A phenylalanine projecting from a helix, right beside a lysine, was the most distinctive residue of this site on the tail terminator protein. The binder was an antibody Fv, and its structures and binding effects all came from computation rather than measurement.

Target sequence: MEAPITFPDVERLIIDNLKFRSEFAGVEIDNRPAADFDGKRKAVLVSRTGGAWVDDLHLDQPLVELEVYGPDKTAAHALSLLVRTALLQLRGTVYGSAVVHDVVETEAVRWFPDFNRPGANRYRTTVWLALRPVS

Starting Fv: VH: EVQLVESGGGVVQPGRSLRLSCAASGFTFSDYSMHWVRQAPGRGLEWVAVIYSLGNLAHYVDSVKGRFTISRDNSKNTLYLQMNSLRAEDTAVYFCASERYSRSDALEYWGQGTLVTVSS VL: DIQMTQSPSSLSASVGDRVTITCRASQSVYSKLNWYQQKPGKAPNLLIFAASRLQSGVPSRFSGSGSGTEFTLTISSLQPEDFAAYYCLQSLDSPYTFGQGTRLEIK

Predicted complex (target, then binder):
């Protein structure tokens, strides 16, 4: 019996692609915050928050939230715009056995205070990705 | 049981090539970023290269850029290091290591190493 | 590239002693700092990840502390099997960089 088709972990797909890019040097990029994270340093948190795998179409459509922090609001905003550009540039890329067919910004970059971390500087954006098997 | 087993080391002259392999078992290979780390005799550890889990993305230490190529074949659970234009300073034990993304990029599993000696 | 400097380079201590090894980064690595033990002729083993998290199966006498640029590995009561080299590794940015290592000898 042939193994079912599986799609890569989209959080890892995004984290690896961001860490590869030189503009993110010195930026903490992860799918969960460090234990001592205070939200006052350059960081990107990547979370799959939804989306569906459509088995009959061999398609995964993850919804992914990006939380972007900086040492001040200007730095966090600038980093968030770099993140947005990098996410849109994933279109057409291959990661493992999947191709990123499309990336759609569903929630534009916006200031989103982190009430659990006083004084933190956070912007948020949300994207849909469409992942299909290579060939 | 997790195993990483390196092979392909040997004695070669400067300027020649070798290809190292790392066979993986006991875990889902495609879920891990894979690394090469080397250690010259009597010396410390030096990170050499990474290839991310399911993609063609790779990074290298500056001293090997343009000479070494890291690659992986997930269908064979195997990591490779193609080493071209070898130099005496490349003499080392080469370890493969795996990184789980949820461990803050820690190199969790290690092979036993394979020795590469570059001498005339 | 982020430079990692360990101290001391070598250390002699007796069984039962408390031992500390320090690792300093040339710039903040936040908590992306890992500690490894390497016994002669063997591959390194992960001891501590995320600066302070103990790897499964590692004795509780090992502990890690620090964040940013300065980190410490502590062995609270040295055992004969702790004779080894110890390395820190920053995993914030490629290239990942190790400290130069600390050789621990039992008197």
């Amino acid at each position: 019996m042939e193994a079912p088709i599986t799609f890569p972990d989209v959080e890892r797909l995004i984290i690896d692609n961001l860490k590869f890019r030189s503009e993110f040097a010195g930026v903490e990029i992860d799918n969960r915050p460090a234990a001592d994270f205070d939200g006052k340093r350059k960081a990107v948190l990547v979370s799959r928050t939804g989306g569906a795998w459509v088995d009959d179409l061999h398609l995964d459509q993850p919804l992914v939230e990006l939380e972007v922090y900086g040492p001040d609001k200007t730095a966090a905003h600038a980093l968030s715009l770099l993140v947005r550009t990098a996410l849109l540039q994933l279109r057409g890329t291959v990661y493992g056995s999947a191709v990123v067919h499309d990336v759609v910004e569903t929630e534009a970059v916006r200031w989103f205070p982190d009430f659990n971390r006083p004084g933190a500087n956070r912007y948020r954006t949300t994207v849909w990705l469409a992942l299909r098997p290579v060939s | 049981e997790v195993q990483l087993v390196e092979s392909g080391g040997g004695v070669v002259q400067p300027g020649r090539s070798l290809r190292l392999s790392c066979a993986a078992s006991g875990f889902t290979f495609s879920d891990y970023s894979m690394h090469w780390v080397r250690q010259a005799p009597g010396r410390g550890l030096e990170w050499v290269a990474v290839i991310y889990s399911l993609g063609n993305l790779a990074h290298y230490v500056d001293s090997v850029k343009g000479r070494f190529t890291i690659s992986r074949d997930n269908s064979k659970n195997t990591l490779y290091l193609q080493m071209n234009s070898l130099r005496a300073e490349d003499t080392a034990v080469y370890f493969c290591a795996s990184e789980r993304y949820s461990r803050s990029d820690a190199l969790e599993y290690w092979g036993q190493g394979t020795l590469v000696t570059v001498s005339s | 590239d982020i430079q990692m400097t360990q101290s001391p380079s070598s250390l002699s201590a007796s069984v039962g002693d408390r031992v500390t090894i320090t690792c300093r980064a040339s710039q903040s690595v936040y908590s992306k700092l890992n500690w490894y033990q390497q016994k002669p002729g063997k591959a390194p083993n992960l001891l501590i990840f995320a600066a302070s998290r103990l790897q499964s199966g590692v004795p509780s006498r090992f502990s890690g502390s620090g964040s940013g640029t300065e980190f410490t590995l502590t062995i609270s009561s040295l055992q004969p099997e702790d004779f080894a080299a110890y390395y820190c590794l920053q995993s914030l940015d490629s290239p990942y960089t190790f400290g130069q290592g600390t050789r621990l000898e039992i008197k």

Numbering runs sequentially along each chain, without an antibody scheme. "The reference" means the best design at that point, on which each variant was built.

## Variant 1: light 30

Light Tyr30Gly moved predicted binding upward from the starting design and was kept. The tyrosine had rested against target Glu28 and Arg41, which glycine hardly reached. However, neighbouring light Ser31 now hydrogen-bonded to target Glu28 through both backbone and side chain. Removing the ring probably let the loop settle against that acid, outweighing the loss of heavy His59's hydrogen bond to the target Phe20 backbone.

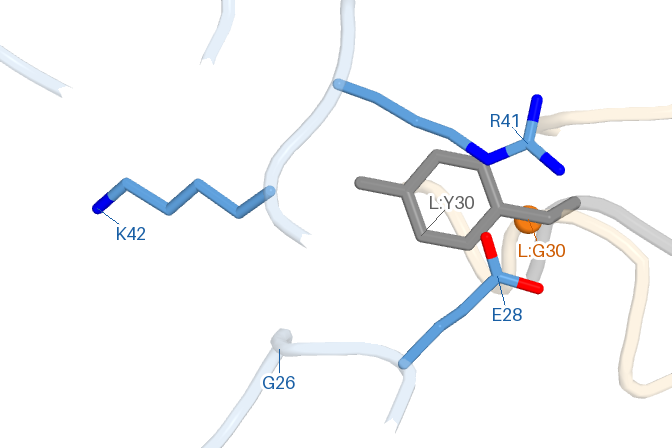
Light Tyr30Gly near target Glu28 and Arg41, with the old side chain gray, the new orange and target residues blue. Each close-up shows one of several predicted models, with close polar atoms joined by dashes; the text counts only contacts that most of the models share.

## Variant 2: heavy 101 and 102, light 92

Heavy Tyr101Ser and Ser102Asp with light Leu92Phe yielded a binder expected to grip far less firmly than the reference. Heavy Tyr101 had hydrogen-bonded to target Asp9 and Asn31 and leaned on Arg12, while light Leu92 had covered target Gly26 and Glu28. The variant could not be placed reliably, so the cause stayed unclear. None of the changes was kept.

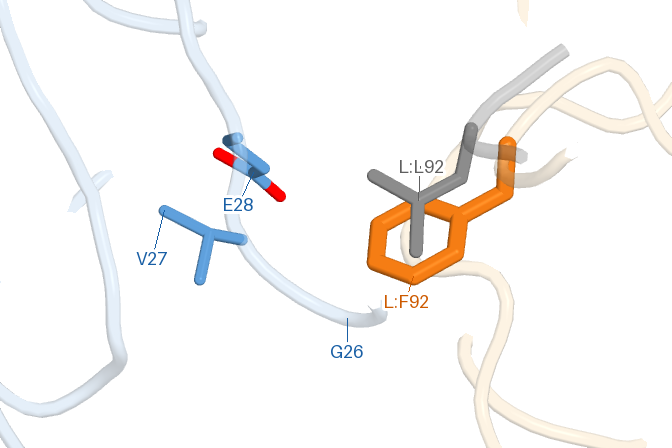
Light Leu92Phe beside target Gly26, Val27 and Glu28.

## Variant 3: heavy 52, 57 and 99

Under heavy Tyr52Lys, Leu57Ser and Glu99Trp, computed affinity fell sharply, and the reference stood. Heavy Tyr52 and Leu57 had flanked target Phe20, and heavy Glu99 had formed a salt bridge with target Arg12. No dependable pose emerged, but polar replacements beside the ring and loss of the charge pair were both plausible costs.

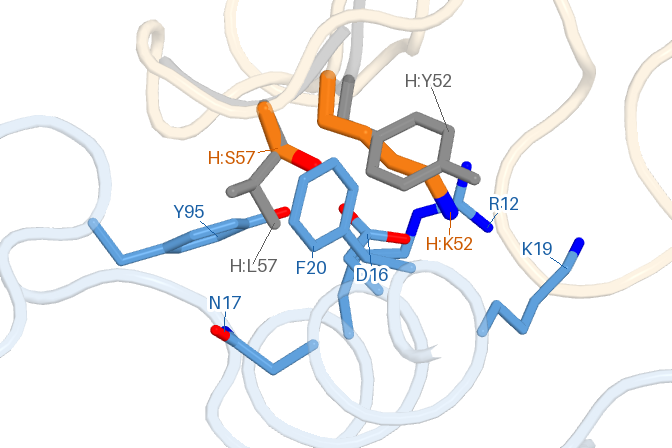
Heavy Tyr52Lys and Leu57Ser, overlaid on the earlier pose, near target Asp16 and Phe20.

## Variant 4: heavy 33, 53 and 54

Heavy Ser33Ala, Ser53Tyr and Leu54Phe were predicted to make a poorer binder and were dropped. Both new rings lay against target Tyr95, with the phenylalanine also reaching Gly96, while heavy position 33 had no stable contact either way. Target Phe20 lost heavy Leu57 and met light Ser94 and Tyr96 instead, suggesting that the added bulk shifted how the Fv sat.

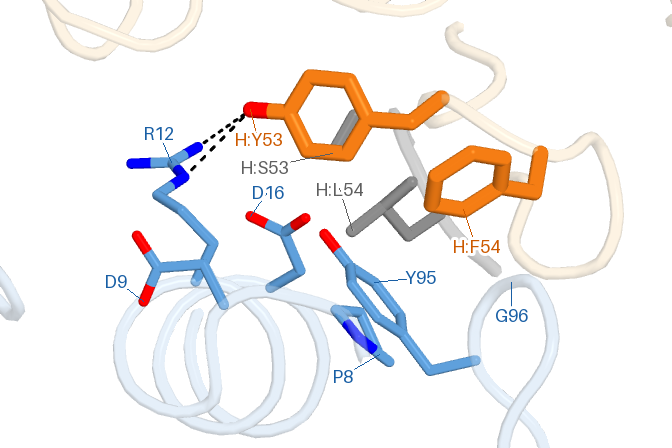
Heavy Leu54Phe and Ser53Tyr near target Tyr95 and Gly96.

## Variant 5: heavy 57 and 104, light 96

After heavy Leu57Ile and Ser104Val with light Tyr96Phe, modelled binding moved neither up nor down appreciably, so the reference stayed. The valine nestled against target Arg12, Ile15 and Asp30, where serine had only grazed Asp30. Heavy Ile57 let go of target Phe20, while light Phe96 and Ser94 picked it up. Gains and losses may have cancelled.

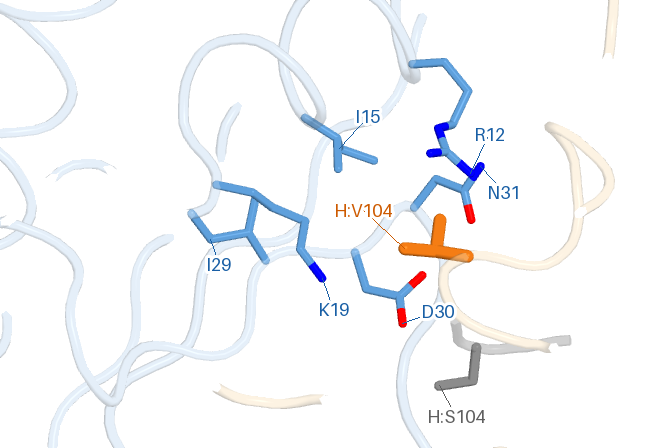
Heavy Ser104Val among target Arg12, Ile15 and Asp30.

## Variant 6: heavy 58 and 102, light 94

Heavy Ala58Gly and Ser102Gln with light Ser94Phe gave a firmer predicted grip, and all three entered the reference. Light Ser94 had lacked a stable partner, but phenylalanine lay against target Lys19, as light Tyr96 now did too. A lysine's long hydrocarbon stem suits aromatic neighbours. Heavy Ser30 also reached target Gly96. Both changed heavy positions remained marginal contacts, making the new ring the likeliest contributor, although no variant isolated it.

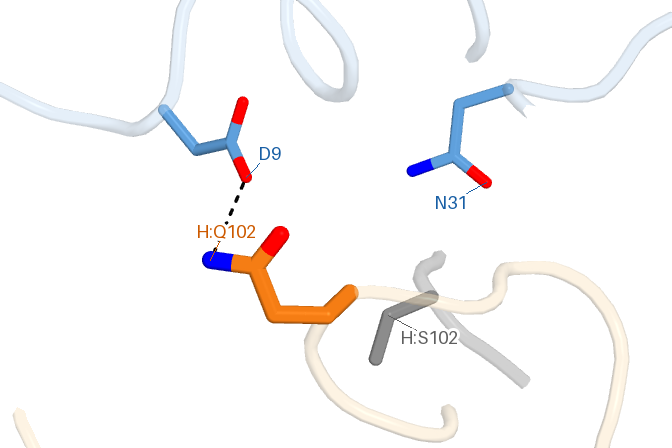
Heavy Ser102Gln near target Asp9 and Asn31, with the earlier binder overlaid on the variant's pose.

## Variant 7: heavy 32 and 102, light 92

With heavy Tyr32Asn and Gln102Ser plus light Leu92Phe, predicted affinity dropped steeply, and the variant was discarded. Both heavy positions lost their faint contacts. Light Phe92 added packing on target Val27 but lost the backbone hydrogen bond to target Lys19, and light Ser31 lost its backbone bond to target Glu28. The larger ring may have displaced the light loops, and new heavy-chain contacts with target Asn17 and Phe20 apparently did not compensate.

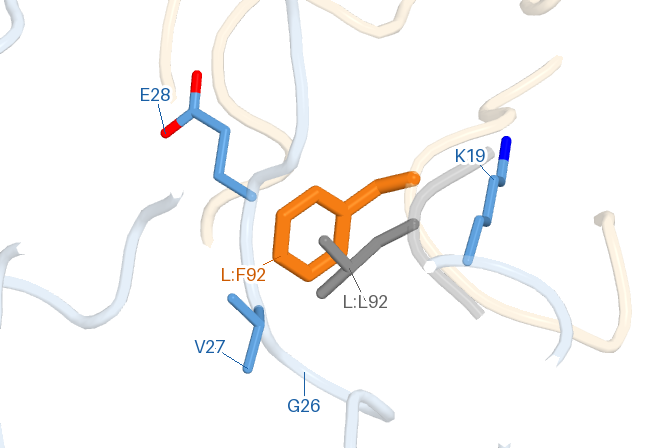
Light Leu92Phe with target Lys19, Gly26, Val27 and Glu28.

## Variant 8: heavy 31

Heavy Asp31Leu alone was predicted to leave a poorer binder and was not kept. Aspartate had sat against target Pro8, its backbone hydrogen-bonding to target Arg12 and Tyr95. Leucine merely brushed those residues. A short acidic side chain probably suited the arginine's surroundings and helped position the loop. Even bonds made by the backbone can depend on the side chain.

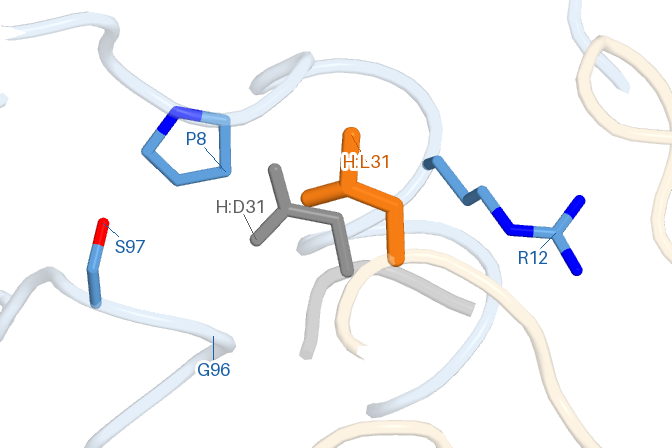
Heavy Asp31Leu beside target Pro8 and Arg12.

## Variant 9: heavy 57 and 102, light 31

Heavy Leu57Tyr and Gln102Arg with light Ser31Tyr sent modelled binding far below the reference, which stayed in place. Heavy Leu57 had touched target Phe20, and light Ser31 had hydrogen-bonded to target Glu28. Every replacement was larger, so crowding was possible, but there was no trustworthy pose to confirm it.

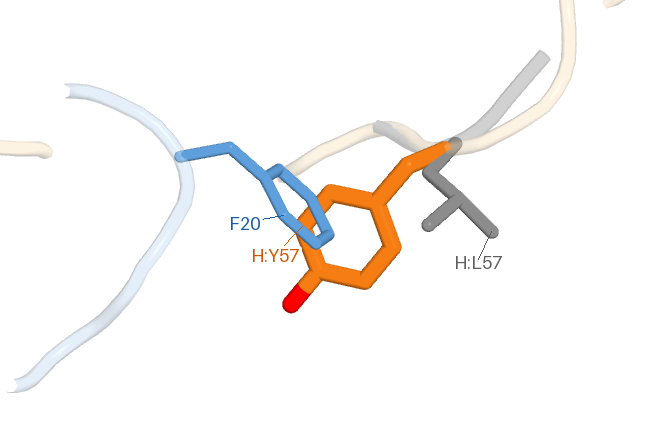
Heavy Leu57Tyr, superimposed on the earlier pose, beside target Phe20.

## Variant 10: heavy 33 and 103, light 30

Heavy Ser33Thr and Arg103Lys with light Gly30Tyr produced a much looser predicted grip and were rejected. The restored tyrosine again met target Glu28 and Arg41, and light Ser31 lost its backbone bond to that glutamate, mirroring variant 1. Threonine also gave up heavy Ser33's hydrogen bond to target Asp16, so the tyrosine could not take all the blame.

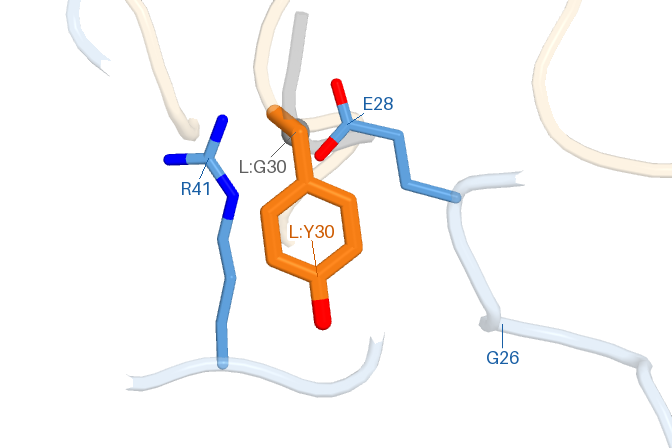
Light Gly30Tyr near target Glu28 and Arg41.

## Variant 11: heavy 31 and 55, light 30

Under heavy Asp31Glu and Gly55Tyr with light Gly30Leu, computed affinity went far down, and nothing was carried forward. Heavy Gly55 had made a backbone-to-backbone hydrogen bond with target Val94, a close approach that tyrosine might obstruct. The other changes enlarged positions already shown to be sensitive. Without a reliable pose, these remained guesses.

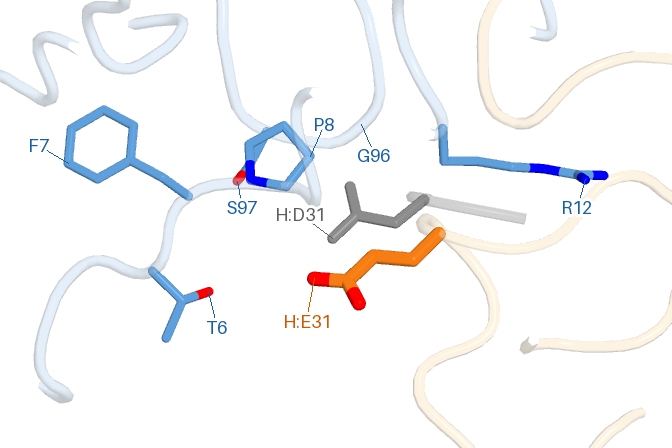
Heavy Asp31Glu near target Pro8, Arg12 and Gly96.

## Variant 12: heavy 32, 54 and 103

Heavy Tyr32Ser, Leu54Pro and Arg103Tyr were predicted to leave binding about unchanged and were not adopted. Proline traded leucine's contacts with target Asn17 and Tyr95 for Val94, and the new tyrosine lay against target Asn31 and Arg32. Meanwhile, target Lys19 lost packing from heavy Asp105 and its hydrogen bond with light Leu92, perhaps offsetting the gain.

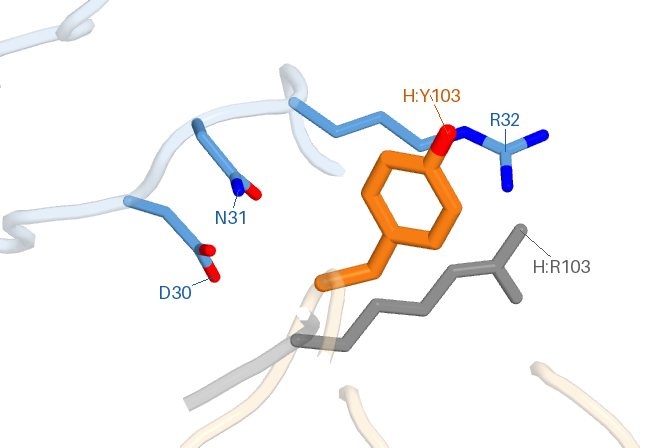
Heavy Arg103Tyr beside target Asp30, Asn31 and Arg32.

## Variant 13: heavy 31, 104 and 105

After heavy Asp31Phe, Ser104Arg and Asp105Ser, modelled binding moved sharply downward, leaving the reference as it was. The changes removed heavy Asp105, the salt-bridge partner of target Lys19, and put a positive charge next door. They also replaced heavy Asp31 with another hydrophobic residue. Any of these could have hurt, and the complex was too uncertain to tell.

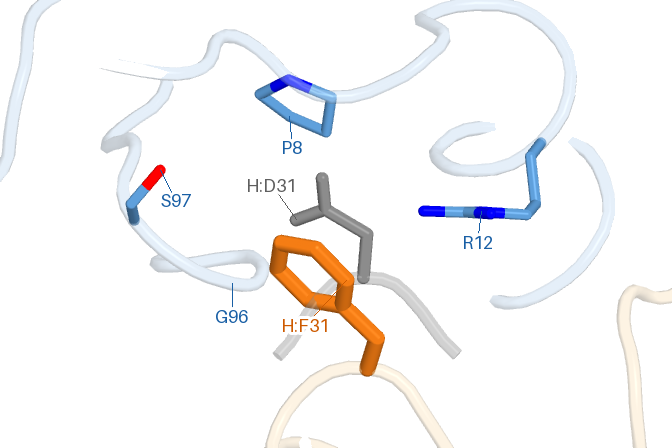
Heavy Asp31Phe near target Pro8 and Arg12.

## Variant 14: heavy 52 and 101, light 53

Heavy Tyr52Phe and Tyr101Gln with light Arg53Asn yielded a binder expected to grip more firmly, which became the reference. Heavy Phe52 kept target Asp16 and also reached Phe20. Heavy Gln101 hydrogen-bonded through its backbone to target Arg12, which the tyrosine had by then only skimmed. Light Asn53 gave up arginine's packing on target Arg32 and its hydrogen bond to the Pro33 backbone, but also removed a positive charge from beside that target arginine. Ring packing, the new bond and reduced repulsion may each have helped.

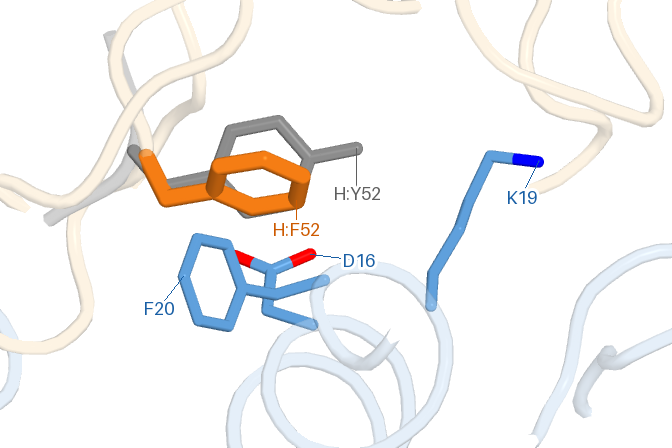
Heavy Tyr52Phe with target Asp16, Lys19 and Phe20.

## The design and the site

Variant 14 was the best overall, with a confidently modelled interface and far better predicted binding than the start. It carried heavy Tyr52Phe, Ala58Gly, Tyr101Gln and Ser102Gln, plus light Tyr30Gly, Arg53Asn and Ser94Phe.

Final Fv: VH: EVQLVESGGGVVQPGRSLRLSCAASGFTFSDYSMHWVRQAPGRGLEWVAVIFSLGNLGHYVDSVKGRFTISRDNSKNTLYLQMNSLRAEDTAVYFCASERQQRSDALEYWGQGTLVTVSS VL: DIQMTQSPSSLSASVGDRVTITCRASQSVGSKLNWYQQKPGKAPNLLIFAASNLQSGVPSRFSGSGSGTEFTLTISSLQPEDFAAYYCLQSLDFPYTFGQGTRLEIK

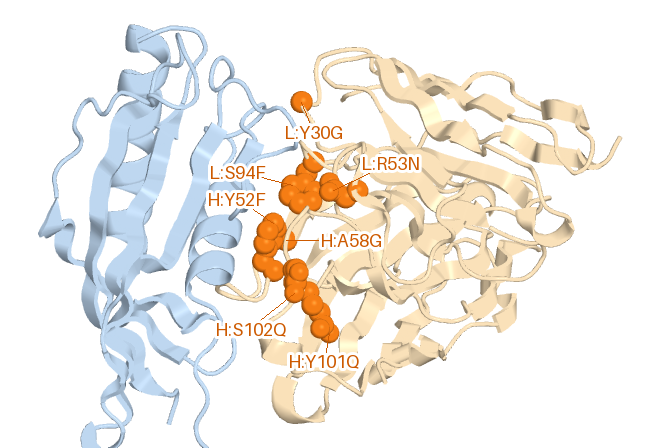
The whole final complex, target pale blue and binder pale orange, with side chains that differ from the start as orange spheres.

The predictions favored surrounding target Phe20 with rings and nonpolar side chains, here heavy Phe52, Leu57 and His59. At target Lys19, they favored aromatic packing from light Phe94 and Tyr96 together with an acid at heavy 105. Along the target strand, glycine at light 30 appeared to let light Ser31 bond to Glu28, while light Leu92 supplied packing and light Lys32 paired with target Asp30. Small heavy-chain residues held the other side: Asp31 at target Pro8 and Tyr95, Ser33 at target Asp16, and Gly55 at target Val94.

The clearest things to avoid, each tested alone, were tyrosine at light 30 and leucine at heavy 31. Combined changes argued more tentatively against extra bulk at light 31 and 92 or heavy 53 to 55, polar replacements at heavy 52 and 57, and a positive charge at light 53. Added packing generally did not pay in these models when it came at the cost of backbone hydrogen bonds.